Engineer: The target is holo-[acyl-carrier-protein] synthase from Nocardia: MTAAHVGVDLVFQPEFEQVVARHGQRFLHRVFTDTERAYCAAQGAAGPASLAARFAAKEATFKALASAVPTLRWREIETVSRDDGRPVLRLHEHTRAAALAHGCVGSSISLSHDGDYAIAMVALHFTTPIDPL

The starting binder is a nanobody, numbered sequentially along its chain: QVQLQESGGGLVQAGGSLRLSCAASGSISSILDMGWYRQAPGKQRELLASIASDGGTEYADSVKDRFTISRDNAKNTVYLQINSLKPEDTAVYYCNSYTLGRGEDPEDYWGQGTQVTVSS

Here is the predicted structure of the unmutated complex.
């Protein structure tokens, strides 16, 4: 049996797109993995929303980690897509190590966008509750 | 928020080498990358090299064979080794950090610069 610790984040796409336009490849390269950028570029007209949703996923994951990590390491929280388009969360390096050390054994992620918003919801599955009753 | 202090500049003969240092302090946990730029009189500031928080490096084509960027995480310090110096490398060299805190826009922070002068 595991305990879920959840995070959610909402991204306003017009403001996110202005950040991308103003900061360009430097922002994209430093925040997103090569895999994330390649996937989103391949989505054509849906690319910007897909990128915004992945940004939301990084924020949501950090919220779900709570006090397990002191800082958000943007590229260490990666969304990858399976062949059927289903998103899967991958943690790397320091973020992965901290999650494992606190008893994280799995994750679930869902992404959506509608209108001007992209949203990510992340559930991290821990062997014990982070905030026990 | 981030304060940057460059050092290591000076006068050097053509063909010589220098090692520039940039120590970062303040809100360093939000740094995405640090880099080195230079600006010669009458020219635009140009990017030379950058190093990401995860260790990835990038170089301008004009310097990639002569310059090496590195980082000492324990000291929060980034170095630029500049070899085979030419008179056209004479410039003020600036350290930069690029930051992204939660709920904020990305921001650049700059040091005050260190002069490198290459005599022929």
């Amino acid at each position: 049996m595991t305990a879920a610790h959840v995070g959610v984040d909402l991204v306003f796409q017009p403001e996110f797109e202005q950040v991308v336009a103003r900061h360009g490849q430097r922002f994209l390269h430093r925040v997103f993995t090569d895999t994330e950028r390649a996937y989103c570029a391949a989505q054509g007209a849906a690319g910007p929303a897909s990128l915004a949703a992945r940004f939301a996923a990084k924020e949501a994951t950090f919220k779900a980690l709570a006090s397990a990590v002191p800082t958000l390491r943007w590229r260490e929280i990666e969304t990858v897509s399976r062949d059927d388009g289903r998103p899967v969360l991958r943690l790397h390096e320091h973020t992965r190590a901290a999650a494992l050390a606190h008893g994280c054994v799995g994750s679930s992620i869902s992404l959506s966008h509608d209108g001007d918003y992209a949203i990510a919801m992340v559930a991290l599955h821990f062997t014990t509750p982070i905030d026990p009753l | 928020q981030v304060q940057l202090q460059e050092s290591g500049g000076g006068l050097v003969q053509a063909g010589g080498s220098l090692r520039l240092s940039c120590a970062a302090s303040g809100s360093i946990s939000s740094i995405l990358d640090m880099g080195w730029y230079r600006q010669a009189p009458g020219k635009q500031r140009e990017l030379l090299a950058s190093i990401a928080s995860d260790g990835g490096t990038e170089y301008a084509d004009s310097v990639k064979d002569r310059f090496t960027i590195s980082r000492d995480n324990a000291k929060n310090t980034v170095y630029l080794q500049i070899n085979s110096l030419k008179p056209e490398d004479t410039a003020v060299y600036y350290c930069n950090s690029y930051t992204l805190g939660r709920g904020e826009d990305p921001e650049d922070y700059w040091g005050q610069g260190t002069q490198v002068t290459v005599s022929s």

Analyst: All structures and outcomes here are computed predictions, not measurements.

Engineer: How would you classify R102Y with G103D in the binder: enhancing, neutral or detrimental?

Analyst: Enhancing, by prediction, so this becomes the template. In CDR3, R102 forms a salt bridge with target E59 but sits near the like-charged K63. Y102 packs against both, keeping the contacts with target F62 and L72, so a neutral ring may suit this mixed surface better. D103 adds a backbone hydrogen bond to E59, and either substitution could be responsible.

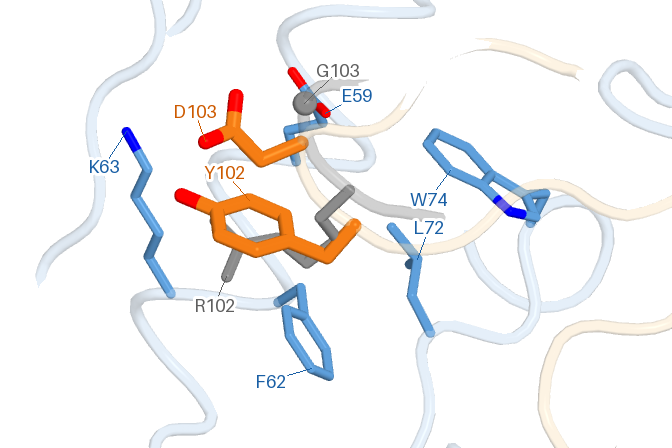
R102Y and G103D beside target E59, F62, K63 and L72, with old side chains gray, new ones orange and target residues blue. Throughout, dashed lines are the polar contacts of just the one model drawn; the discussion ignores those that don't recur across predictions.

Engineer: Should I prioritize D33T with L100Y?

Analyst: No, predicted binding falls sharply, with no reliable pose. In the template, CDR1's D33 forms salt bridges with target R26 and R30, and CDR3's L100 rests against target W74. Threonine lacks the charge and tyrosine may be too bulky, but their effects can't be separated.

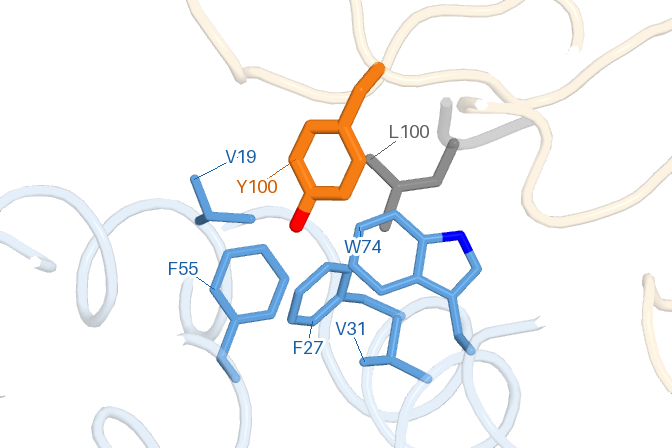
L100Y with target F27, F55 and W74.

Engineer: True or false: with L100V and Y102F, the binder is no longer expected to bind as well as the template.

Analyst: True, it is predicted to bind less well. V100 still touches target W74 and adds F27, while F102 keeps the tyrosine's partners. Elsewhere, binder Y37 and S50 lose hydrogen bonds to target R26 and R30. The local contacts don't explain the decline.

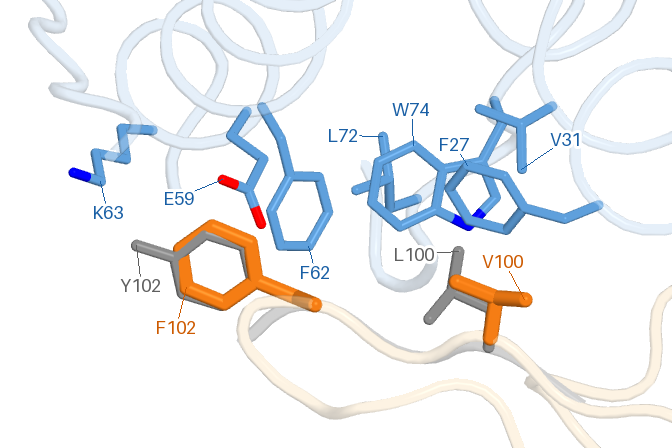
Y102F and L100V with target F27, E59, F62, K63 and W74.

Engineer: Is the variant with A52T and Y98R predicted to be tighter or looser?

Analyst: Much looser in the model, which finds no dependable pose. CDR2's A52 normally lies against target R30, while CDR3's Y98 packs on target H23, R26 and F27. Arginine would put positive charge beside R26, a plausible problem, though threonine could also crowd R30.

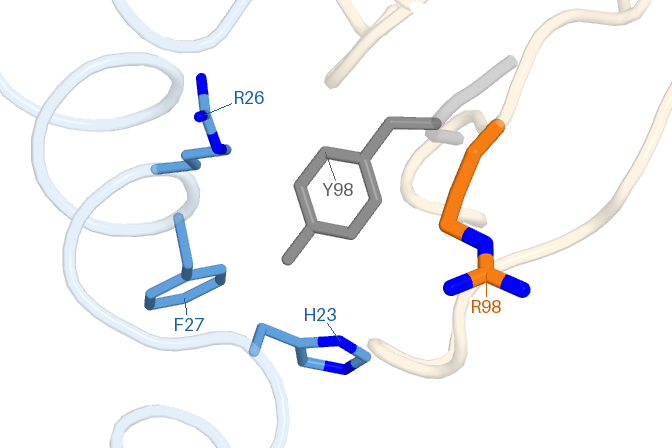
Y98R with target H23, R26 and F27.

Engineer: Would the variant with N96V, G101D and Y102G be predicted to bind weaker or stronger?

Analyst: Far weaker, the prediction suggests. The pose shifts, and none of these CDR3 positions holds a steady contact. That removes N96's hydrogen bond to target R26 and all of Y102's packing, probably more important than G101's faint contact with target W74. Binder D33 also loses its salt bridge to R26.

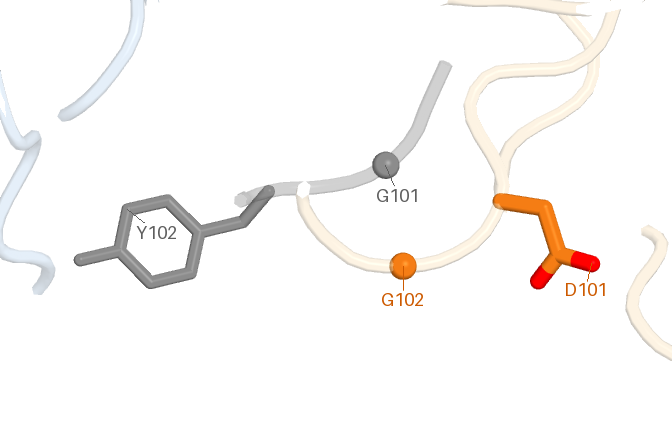
Y102G and G101D, with the old binder laid onto the new pose and no target residue close enough to draw.

Engineer: If L100V and Y102L were made, would you expect the result to be stronger or weaker?

Analyst: Much weaker, as modelled. Leucine at 102 retains target E59 and F62 but loses K63 and L72, and binder D103 ends up near the like-charged target D9. The earlier variant with V100 and F102 suffers less, suggesting that a ring covers this patch better than leucine.

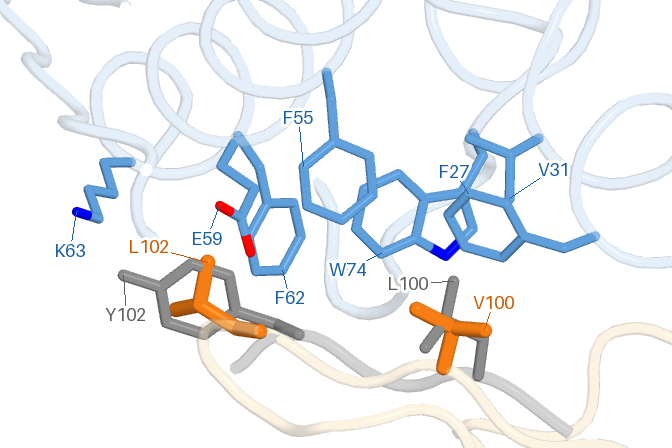
Y102L and L100V with target F27, E59, F62, K63 and W74.

Engineer: How would you classify L32Q with Y98L?

Analyst: Strongly detrimental in the prediction, with no trustworthy pose. CDR1's L32 ordinarily packs against target R30, and glutamine is more polar. Leucine at 98 gives up the ring lying against target H23, R26 and F27. Either loss might matter.

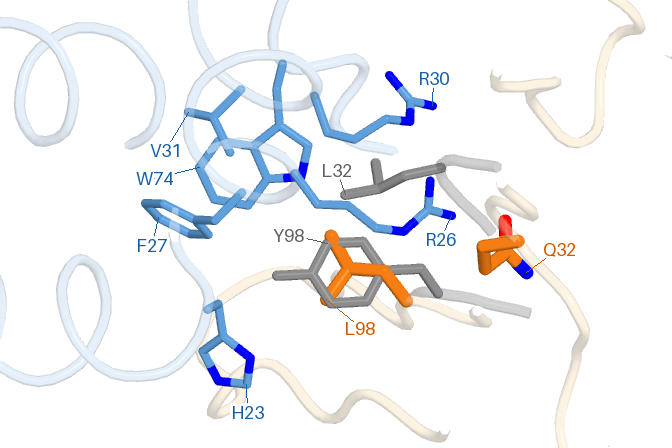
Y98L and L32Q with target H23, R26, F27 and R30.

Engineer: Should I prioritize D54E with Y98F?

Analyst: Yes, predicted binding rises, making this the new template. F98 loses the hydrogen bond to target H23 but still packs on H23, R26 and F27, so the hydroxyl appears dispensable. In CDR2, position 54 only grazes target R75 with either acid. Binder Y37 and S50 lose hydrogen bonds too, so the contacts leave the gain unexplained.

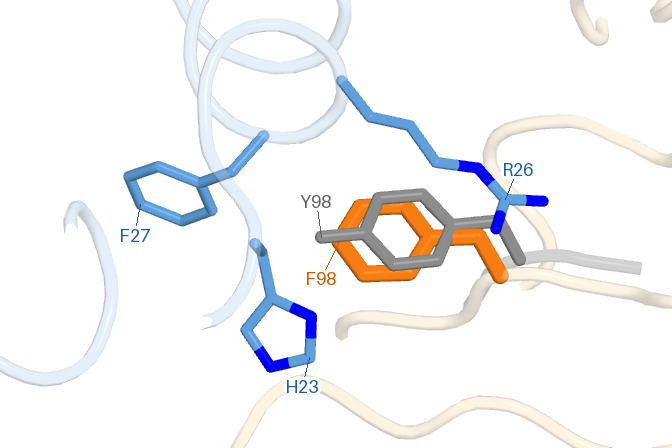
Y98F with target H23, R26 and F27.

Engineer: True or false: A52Y with Y102R is predicted to bind less well than the template.

Analyst: True, and the computed drop is large. R102 regains its salt bridge to target E59 but stops packing on K63. Y52 reaches target R75 and the backbone of H29, and the pose shifts, perhaps to accommodate its bulk. New salt bridges form from binder E54 and E58, but D33 loses its bridge to target R26 and L100 leaves target F55.

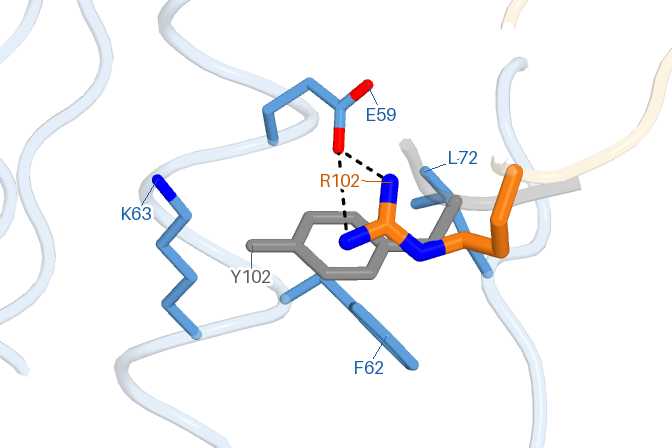
Y102R with target E59, F62, K63 and L72.

Engineer: Is N96F with F98L tighter or looser, as modelled?

Analyst: Much looser, by prediction. F96 packs on target R26 but cannot make asparagine's hydrogen bond. L98 keeps target R26 and F27 but loses H23. Those losses seem to outweigh the polar contacts that binder S50 and E58 gain with target R30.

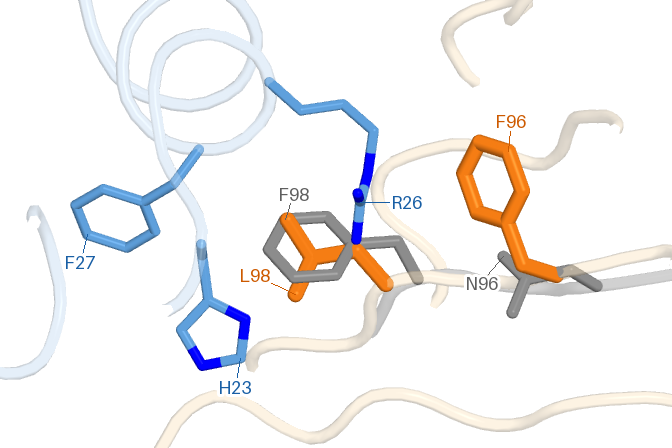
F98L and N96F with target H23, R26 and F27.

Engineer: Would the variant with D33L, F98V and D103E be expected to bind weaker or stronger?

Analyst: Far weaker, as computed, and no convincing pose emerges. Leucine removes the charge paired with target R26 and R30, and valine removes the neighbouring ring at 98. These look costlier than lengthening D103, which bonds to target E59 through its backbone, but none is tested alone.

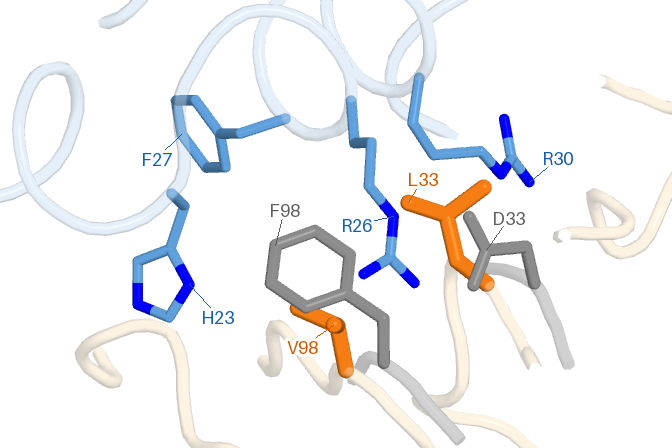
D33L and F98V with target H23, R26, F27 and R30.

Engineer: If N96G and S97G were made, would you predict a stronger or weaker binder?

Analyst: Weaker, in the model. G96 loses the hydrogen bond to target R26, while position 97 only brushes R26 before and after. Binder L100 also leaves target F55. Adjacent glycines may make the base of CDR3 too flexible.

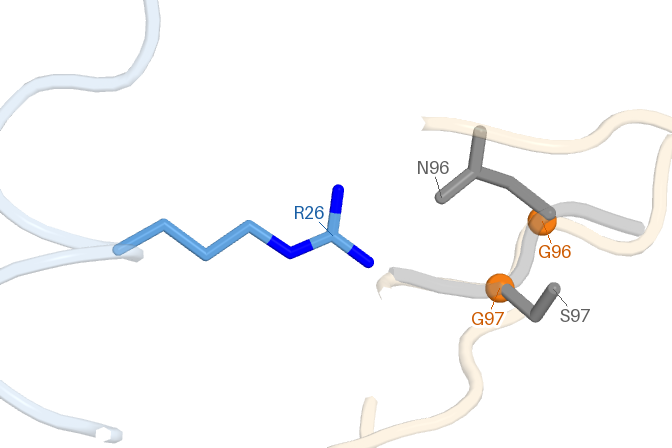
N96G and S97G with target R26.

Engineer: How would you classify E58D, L100V and Y102R together?

Analyst: Predicted to be strongly detrimental. The pose shifts, V100 keeps target W74 but loses F27 and F55, and R102 makes no lasting contact. CDR2's D58 turns a marginal contact with target R30 into a salt bridge, which apparently cannot repay the lost CDR3 packing.

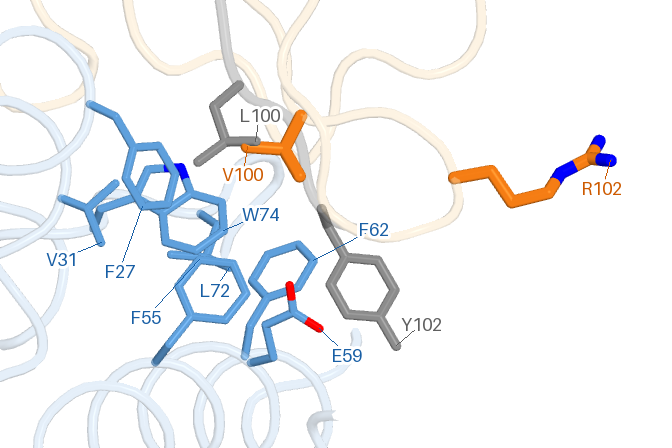
L100V and Y102R with target F27, F55, E59, F62 and W74.

Engineer: Should I prioritize L32Y with S97E?

Analyst: No, expected binding falls a long way. L32's packing on target R30 disappears, and E97 forms no stable contact, although S97 sits near target R26. Binder A52, L100 and D103 also lose contacts, suggesting that one or both larger side chains disturb the wider fit.

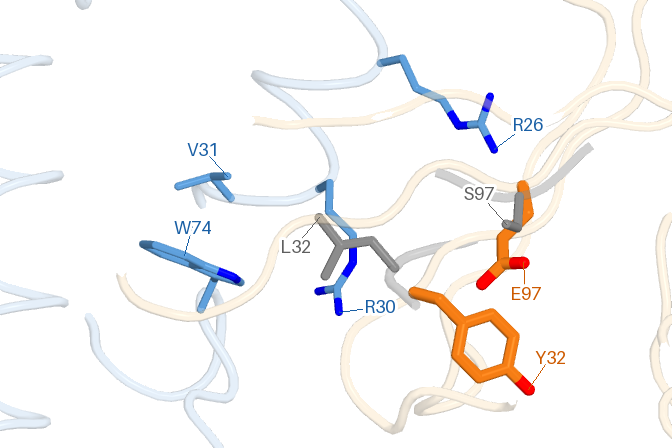
L32Y and S97E with target R26, R30 and W74.

Engineer: True or false: with G101A, D103G and D108E, the binder is no longer expected to bind as well as the template.

Analyst: False, it is predicted to bind better and becomes the template. These CDR3 contacts hardly change: A101 still skims target W74, G103 keeps the backbone hydrogen bond to target E59, and E108 keeps the salt bridge to target R26. Removing an acid near E59 might help, but the contacts don't establish the cause.

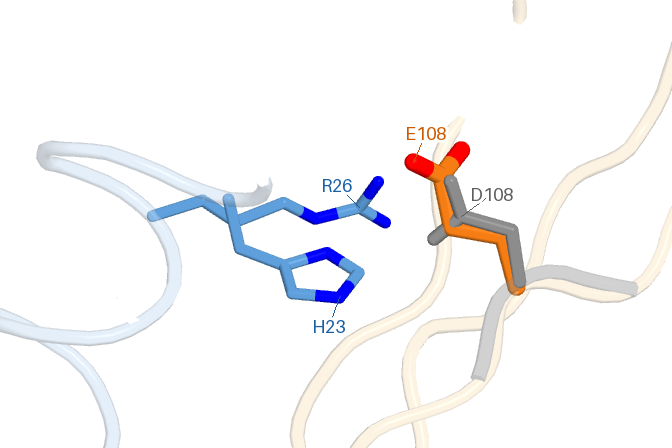
D108E with target H23 and R26.

Engineer: Which design is best overall?

Analyst: That template, which carries D54E, Y98F, G101A, R102Y and D108E, with 103 back to glycine. It has a confidently modelled interface and is predicted to bind far better than the start: QVQLQESGGGLVQAGGSLRLSCAASGSISSILDMGWYRQAPGKQRELLASIASEGGTEYADSVKDRFTISRDNAKNTVYLQINSLKPEDTAVYYCNSFTLAYGEDPEEYWGQGTQVTVSS

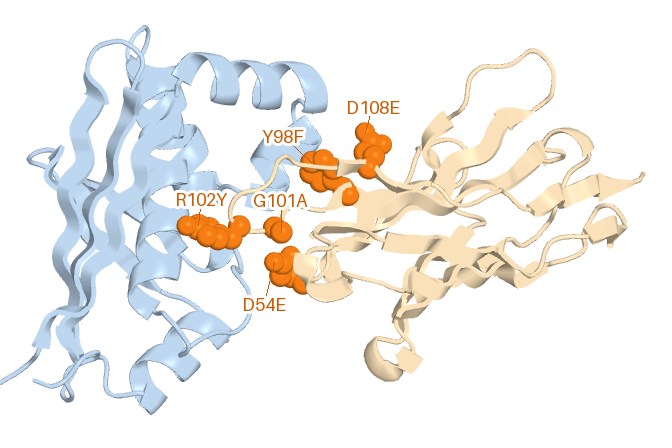
The final complex, with the target pale blue, the binder pale orange and side chains that differ from the start as orange spheres.

Engineer: What does this target want from a binder?

Analyst: The predictions favor acidic and polar partners for the target's arginines: binder D33 for R26 and R30, with N96 and an acid at 108 for R26. They also favor aromatic rings at binder 98, against target H23, R26 and F27, and at 102, across target E59, F62, K63 and L72. The best design uses phenylalanine and tyrosine respectively.

Around these, binder L100 packs on target F55 and W74, P106 on target V19, H23 and F27, and L32 and A52 on target R30. Position 103 bonds through its backbone and seems to need no side chain.

The predictions argue against losing either ring, neutralizing D33, replacing N96 or L100, enlarging 32 or 52, and trading packing for extra salt bridges. Because the substitutions come in groups, each single-position preference remains an inference.